The target was tRNA threonylcarbamoyladenosine biosynthesis protein TsaE from Lentisphaera.

Target sequence: MISHSEQETATIAADFAKRISAPNVITLCGDLGAGKSCFARAFLQSLGVKGAITSPTFSLVNLYQSESGVQLAHMDLYRLEDDEEAYQAGIEEILHDPNTISLVEWPERLSWMLPKDALAINISHQGETERKIDLPDMNS

Starting minibinder sequence: PLRIERLNGKRFFIFNVQDPDTLDMVLVIRSGDGTKYIFTRDGDLYIIGPDDADEEDIEFVREIFREWLAFQQ

Co-folded model of the target and the binder:
């Protein structure tokens, strides 16, 4: 689908989040400046995260709890070398936890650790203000 | 880059964890040796691990905490 603004990207993310329940792993890929941070913030807010939501620039993982008690994990794996380092960090435990929804940036750092049923989202530039947002098919 | 820190070949992984009551983010560091370091916003340190934590490692995670605080502004 095509987004024409940050506000439209946020609306798309919020609507997608309404269909997500724990456990789930969502991967988020996209070009630099394509709107991943906007998507991530709106996604987490729609799942009931209160307070400030920031990108995990200092940290490997940000953990939040929804109003309903679901754990939300927002991770940026850019600095990881491989699955062994992710395992040492405890990421495998998070990705398979039955009460966790994980939002994973830079999923390409992992070769075997992602669940087979992880949901893939891609955001790419389509124009100056337009973004192409590829959402997974949740009913196939 | 502070997401993963290293001391003497040992890795320290940086987590931000939201306190569900206060909504403040708190620093949690996981070590590759299985030790977990939990900082309160006031700088108190709680250590959970299989053995007593190495004093050199404790000093290192306290340095990480000071950097984390500065980043919070």
């Amino acid at each position: 689908m095509i987004s024409h603004s940050e506000q439209e990207t946020a609306t798309i993310a919020a609507d997608f989040a309404k269909r997500i329940s724990a456990p789930n792993v969502i991967t988020l890929c996209g070009d630099l400046g394509a709107g991943k941070s906007c998507f991530a913030r709106a996604f987490l807010q729609s799942l009931g995260v209160k307070g400030a939501i920031t990108s995990p620039t200092f940290s490997l993982v940000n953990l939040y709890q929804s109003e309903s008690g679901v754990q939300l994990a927002h991770m940026d794996l850019y600095r990881l070398e491989d699955d062994e380092e992710a395992y040492q960090a405890g990421i495998e435990e998070i990705l398979h936890d039955p009460n966790t929804i994980s939002l994973v940036e830079w999923p390409e750092r992992l070769s075997w650790m992602l669940p087979k049923d992880a949901l893939a989202i891609n955001i790419s530039h389509q124009g100056e203000t337009e973004r192409k947002i590829d959402l997974p098919d949740m009913n196939s | 880059p502070l997401r993963i820190e290293r001391l003497n070949g040992k890795r320290f992984f940086i987590f931000n964890v939201q306190d569900p009551d206060t909504l403040d983010m708190v620093l949690v560091i996981r070590s590759g040796d299985g030790t977990k370091y939990i900082f309160t916003r006031d700088g108190d340190l709680y250590i959970i691990g299989p053995d007593d934590a190495d004093e050199e490692d404790i000093e290192f995670v306290r340095e990480i905490f000071r950097e984390w605080l500065a980043f919070q502004q």

All structures were modelled rather than measured, so every effect on binding is a prediction.

Versus the starting binder, which served as the first reference, V17→W with L23→D was predicted to bind far worse. The tryptophan lay against target L63 as the valine had, but the aspartate nearly lost the leucine's contact with target K50. A possible charge pair evidently did not make up for the changes, although either edit could have been responsible.

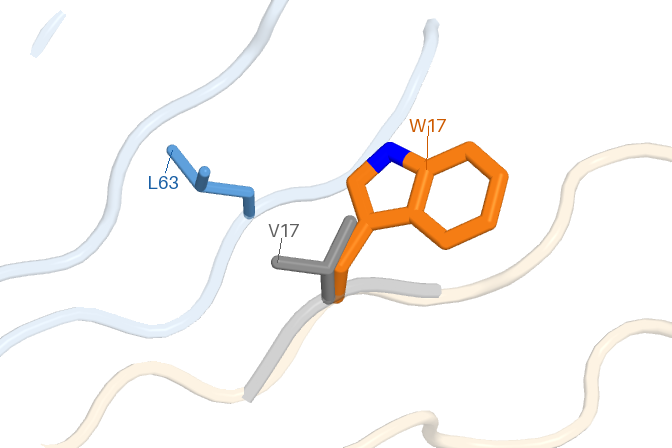
V17→W beside target L63, with the old side chain in gray, the new one in orange and the target's residues in blue. These views use one predicted model apiece and draw its polar contacts as dashes; the text goes by what most predictions agree on, which may be fewer bonds.

Edited by L2→V and F15→M, the binder was expected to bind less strongly. The shorter valine lost hold of target F58. Binder F15 had rested on target V61, L63 and I94, and methionine kept only the first two, suggesting that a flexible chain covered this hydrophobic patch less well than a ring.

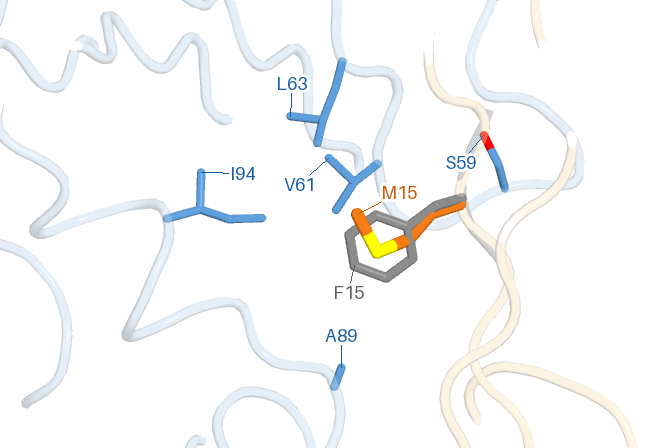
F15→M with target V61, L63 and I94.

The call for L2→I, R3→M, V17→F and E67→V was a steep fall in predicted binding. Binder R3 had formed a salt bridge with target D76 and hydrogen bonds to the backbone around T57, whereas methionine merely grazed target R79. The other edits weakened contacts with target F58 and L63, so the loss had several possible sources.

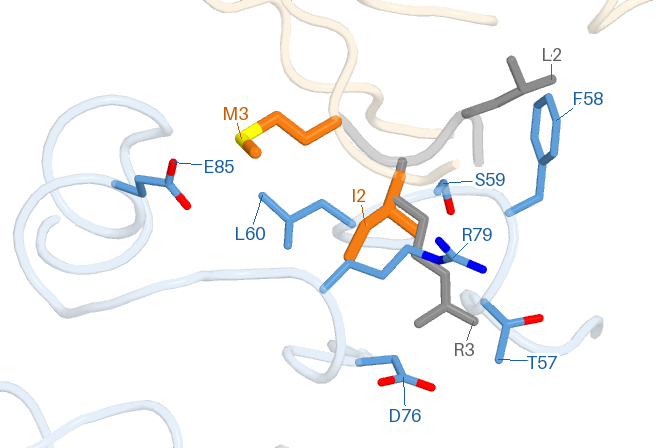
R3→M and L2→I near target T57, F58, D76 and R79.

Under L2→W and R30→T, the modelled interaction was disfavoured. Tryptophan preserved the packing on target F58, but the short, neutral threonine could not replace the salt bridge from binder R30 to target E93. Binder F15 also slipped off target I94, which may have added to the cost.

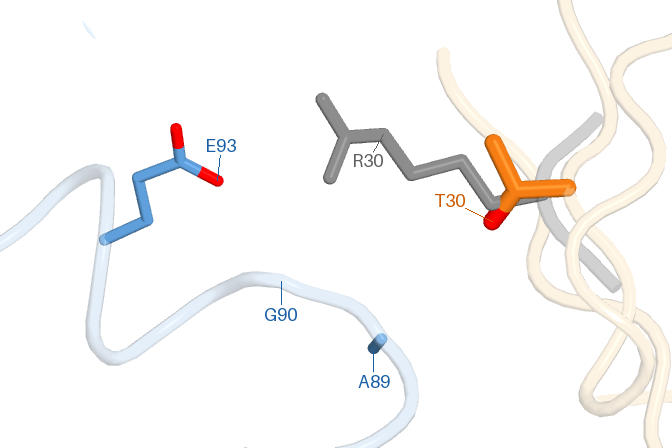
R30→T with target A89, G90 and E93.

Against the reference, P1→Y, R3→Y, F13→A and F71→L together were predicted to bind much worse. Binder F13 had spanned target L60, E85, Q88 and A89; alanine reached only A89, probably leaving a gap. Y3 traded the salt bridge with target D76 for a backbone hydrogen bond, Y1 scarcely met target R79, and L71 stayed on target F58.

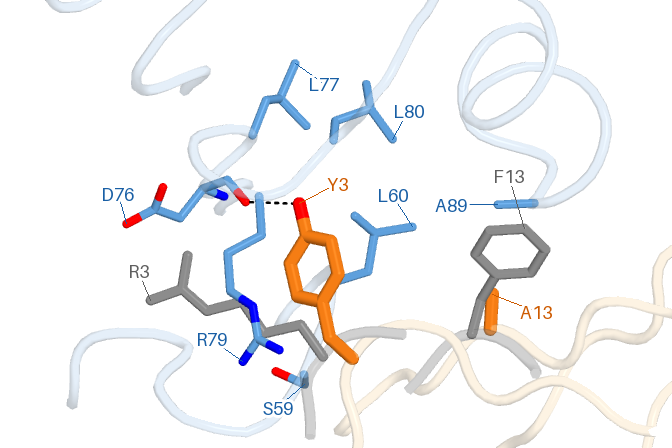
R3→Y and F13→A with target L60, D76, R79 and A89.

With L2→A and E5→R, the binder was expected to bind more strongly. Alanine gave up most of the leucine's packing on target F58, and the arginine only brushed that ring, where the glutamate had made no stable contact. These contacts did not explain the gain. Both edits were carried forward in the new reference.

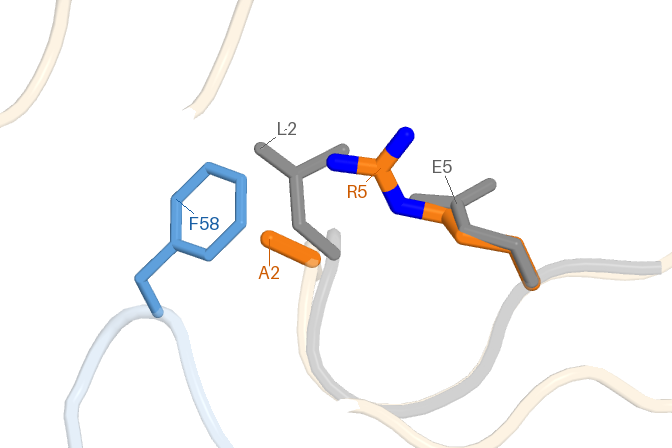
L2→A and E5→R near target F58.

For I14→Y with L23→D, predicted binding was sharply down. Tyrosine retained the packing on target F58 and S59 and the backbone hydrogen bond to L60, and aspartate still touched target K50. Binder I64 lost target F58, but little else pointed to a cause. L23→D had now appeared in two poor designs, neither time alone.

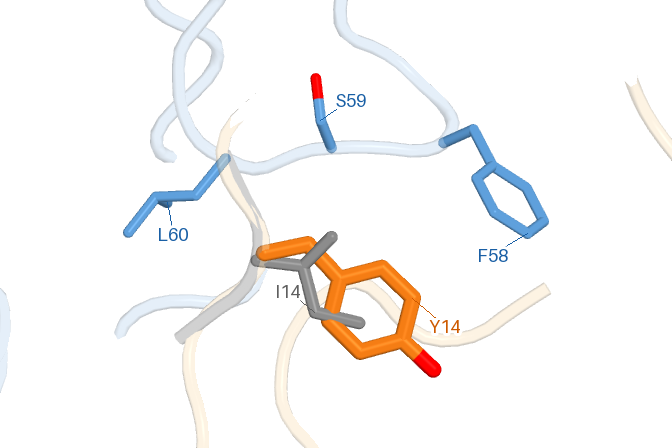
I14→Y with target F58, S59 and L60.

Under P1→D, R3→W, Q18→V and E67→L, the computed interaction was strongly disfavoured. D1 gained a salt bridge to target R79, but W3 lost the one to target D76 along with its hydrogen bonds. V18 could not donate glutamine's hydrogen bond to the backbone of target K50, and L67 drew away from target F58. The new charge pair was apparently outweighed.

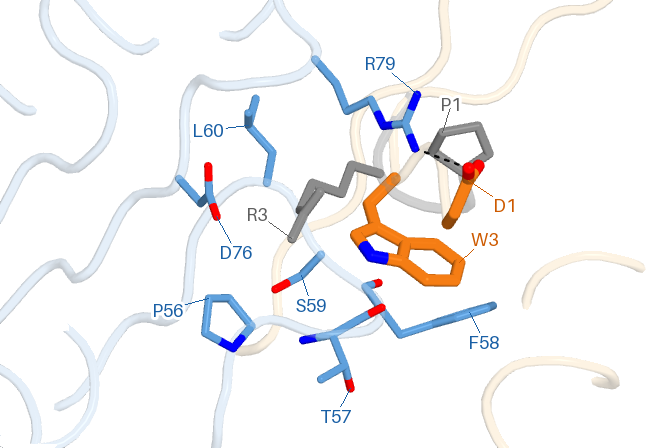
R3→W and P1→D with target T57, F58, D76 and R79.

Relative to the reference, R3→F with V17→I was predicted to bind far worse. Phenylalanine packed widely, from target P56 to R79, without arginine's polar bonds. I17 stayed on target L63, yet the neighbouring binder F15 lost both L63 and I94. The rigid ring or the larger residue at 17 may have shifted the binder's strand.

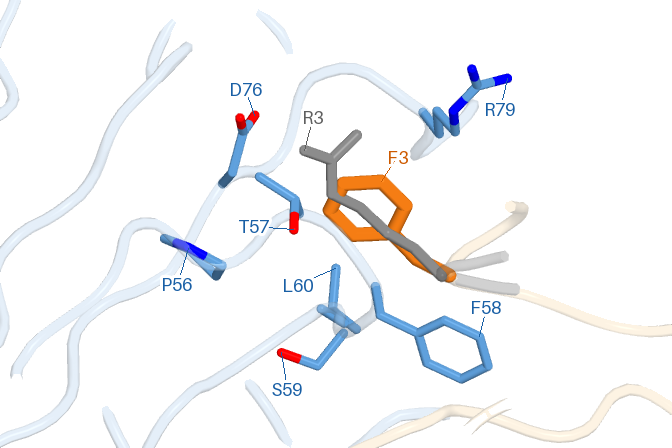
R3→F with target P56, L60, D76 and R79.

Once edited by I14→Y, F15→L, N16→T and F71→S, the binder was expected to bind much less strongly. Y14 and T16 maintained the backbone pairing with the target's strand, although T16 left target S59. L15 held only target V61, and S71 hardly reached target F58. Removing two aromatic rings from hydrophobic contacts was a plausible cause.

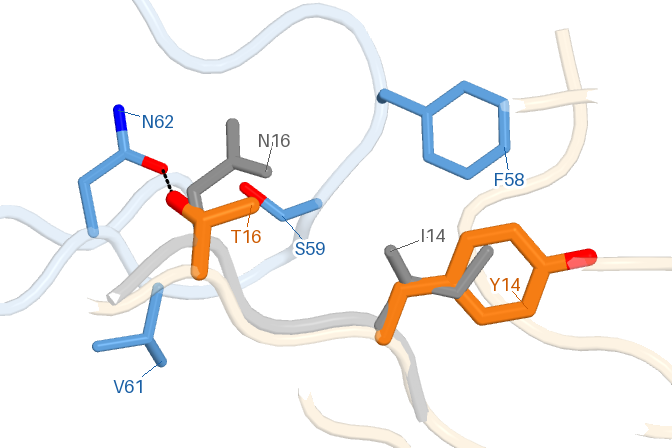
N16→T and I14→Y with target F58, S59, V61 and N62.

The prediction for A2→I, F13→N, F15→V and R30→S was a large drop in binding. No reliable complex emerged, so new contacts could not be assigned. Binder A2 and R30 had been only marginally engaged in the reference, which made the loss of both phenylalanines, covering target L60, V61, A89 and I94, the likelier explanation.

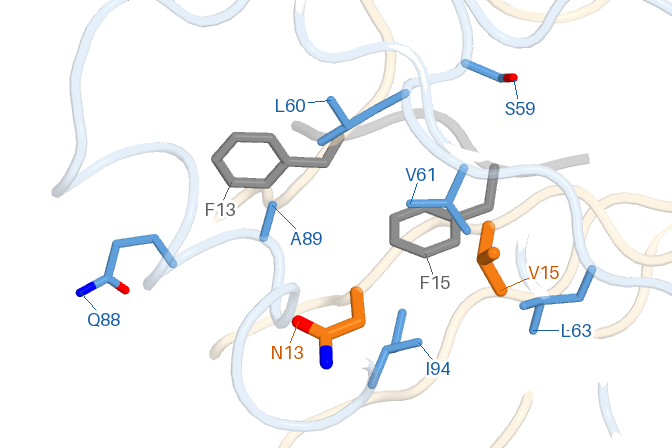
F15→V and F13→N with target L60, V61, A89 and I94.

With P1→M and R6→P, the modelled interaction was less favourable. Methionine moved from the edge of target R79 onto F58, but proline abolished the salt bridges from binder R6 to target E81 and E85. Proline also lacks a backbone hydrogen-bond donor and may have disturbed the binder's first strand.

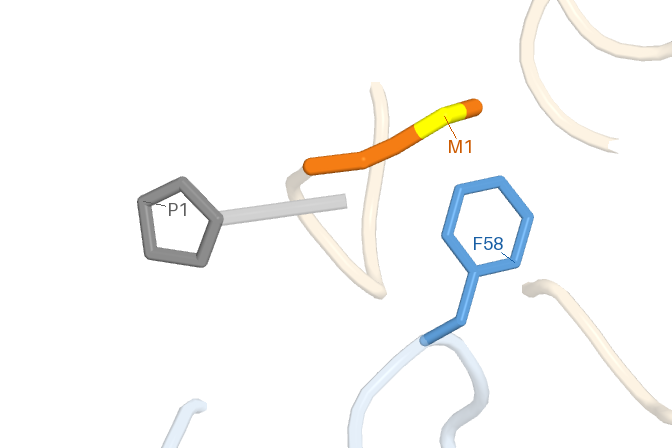
P1→M beside target F58, with the old binder laid onto the new pose.

Compared with the reference, P1→D, R5→T, F13→L and I64→N were predicted to bind far worse, and the binder could not be placed with confidence. P1 and R5 had made only glancing contacts, while F13 had lain by target L60 and A89, and I64 on target F58. Losing that nonpolar packing may have mattered most.

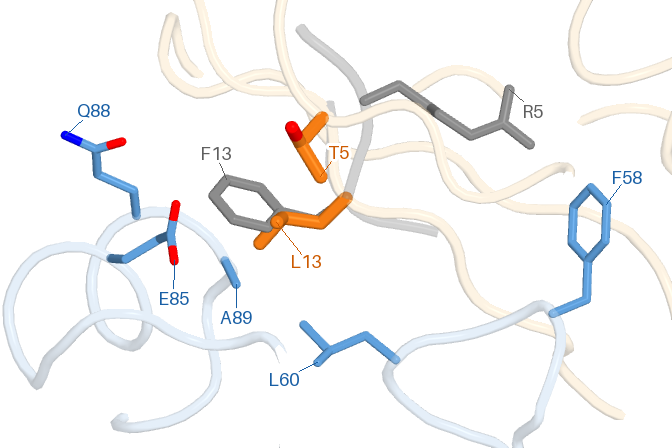
F13→L and R5→T with target F58, L60 and A89, the variant laid onto the earlier design's pose.

Carrying R11→Q, I14→V, Q18→S and L23→F, the binder was expected to bind about as strongly as the reference, which was retained. Q11 replaced salt bridges to target E81 and E85 with hydrogen bonds to E85 and Q88. V14 and S18 preserved the backbone pairing, though S18 lost the bond to target K50, against which F23 still packed. Keeping each residue's polar or nonpolar character seemed to be enough here.

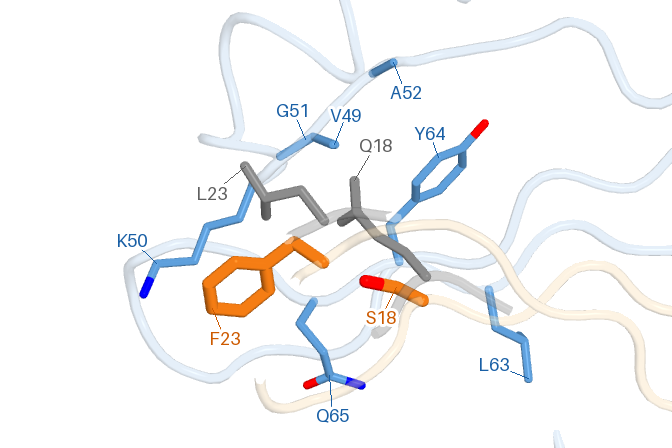
Q18→S and L23→F with target K50, L63 and Y64.

The call for P1→Q, F13→H, Q18→W and S31→N was that predicted binding fell steeply. H13 hydrogen-bonded to target E85 and kept L60 and A89, but put a polar ring against those nonpolar residues. W18 exchanged the bond to target K50 for packing on G51, and binder L23 lost K50, perhaps through crowding. Positions 1 and 31 remained peripheral.

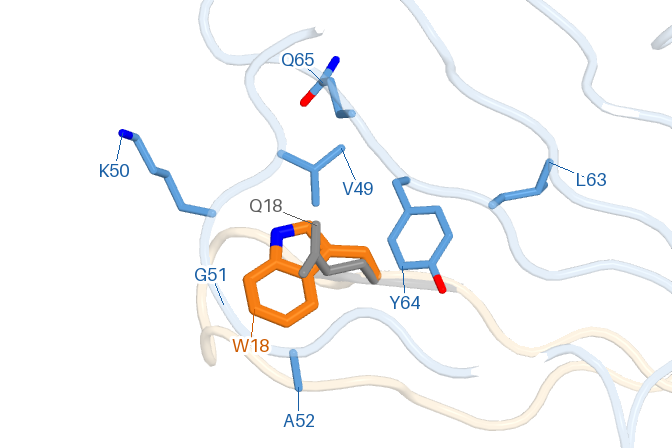
Q18→W with target K50, G51 and Y64.

Under R3→I and I14→N, the computed interaction was essentially unaffected, and the reference stood. Isoleucine surrendered the salt bridge to target D76 but packed on F58, S59, L60 and R79, and no longer held a positive charge near R79. Asparagine added a hydrogen bond to the backbone of target F58. Gains and losses appeared to cancel, so arginine was replaceable in this setting.

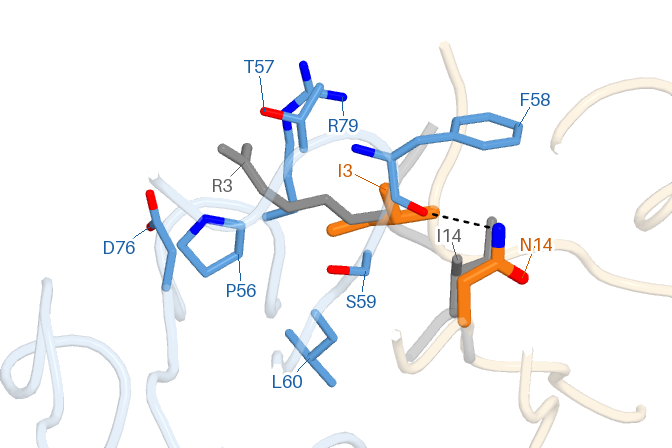
R3→I and I14→N with target F58, S59, L60, D76 and R79.

Versus the reference, F13→I with E67→N was predicted to bind far worse, with no dependable binding pose. Isoleucine is hydrophobic but probably could not cover the ring's footprint from target L60 to A89. Binder E67 had packed on target F58, however, and its replacement could also have contributed.

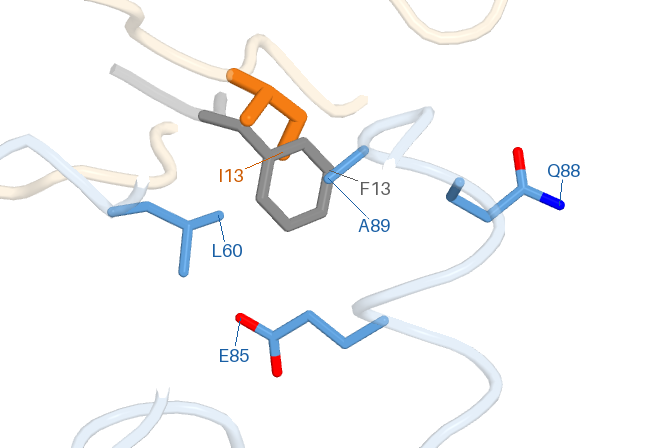
F13→I with target L60, E85, Q88 and A89.

When edited by R3→I, I14→N, N16→Q and D42→A, the binder was expected to bind more strongly. I3 again packed between target F58 and R79, and N14 bonded to the F58 backbone. Since that pair had been neutral, the gain presumably required N16→Q, D42→A or both. The contacts did not show why: Q16 kept asparagine's hydrogen bonds to target V61, N62 and L63, and position 42 had no lasting target contact. All four edits entered the new reference.

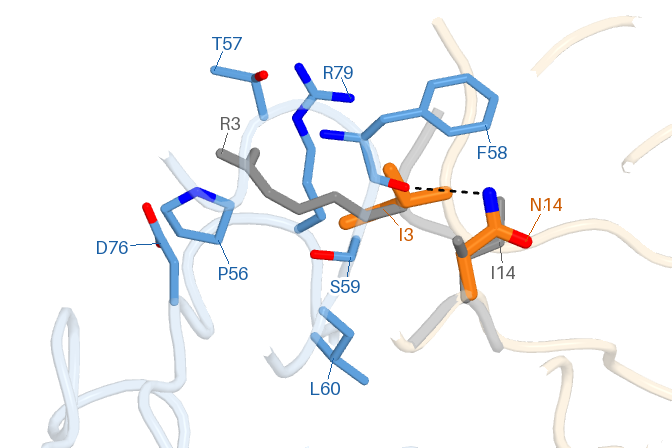
R3→I and I14→N with target F58, S59, L60 and R79.

For I4→W, R11→T, N14→F and R30→F, predicted binding was far down. Tryptophan lost most of isoleucine's packing on target R79, L80 and E85, and F14 could not form asparagine's side-chain bond to the target F58 backbone. Removing the arginines broke salt bridges to target E85 and E93, probably leaving this acidic face poorly matched.

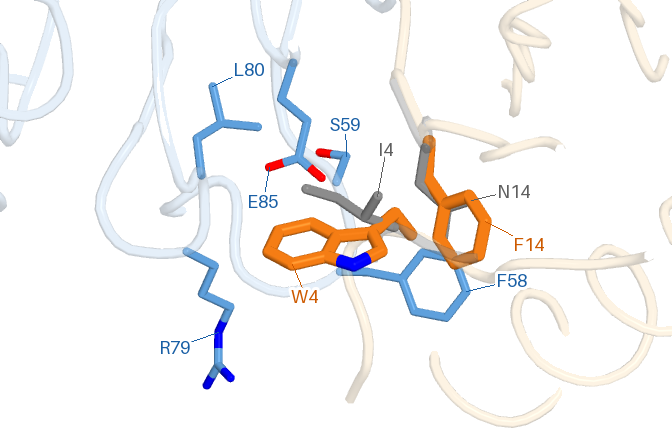
N14→F and I4→W with target F58, S59, R79, L80 and E85.

The best design overall, predicted to bind better than the start and with a confidently modelled interface, carried L2→A, R3→I, E5→R, I14→N, N16→Q and D42→A.

Final sequence: PAIIRRLNGKRFFNFQVQDPDTLDMVLVIRSGDGTKYIFTRAGDLYIIGPDDADEEDIEFVREIFREWLAFQQ

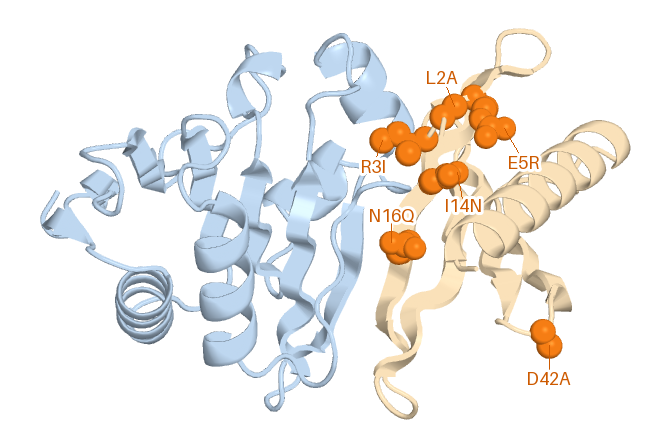
The whole final complex, with the target in pale blue, the binder in pale orange and the side chains that differ from the start as orange spheres.

Taken together, the predictions favoured a binder strand that paired through the backbone of positions 14, 16 and 18 with target L60, V61 and L63. They favoured phenylalanine at binder 13, against target E85, Q88 and A89, and at 15, against V61 and I94. Every design replacing either ring fared worse, although always alongside other edits. Around target F58, the preferred arrangement kept binder E67, W68 and F71, with isoleucine at 3 and a hydrogen-bonding asparagine at 14. Binder I4 covered target R79 and L80, V17 met L63, and leucine or phenylalanine at 23 suited K50. The acidic target residues E85 and E93 were matched by arginines at binder 11 and 30, with glutamine tolerated at 11. On the same combined evidence, the predictions argued against aromatic residues at binder 3, 4, 14 and 18, anything larger than valine at 17, aspartate at 23 and proline at 6.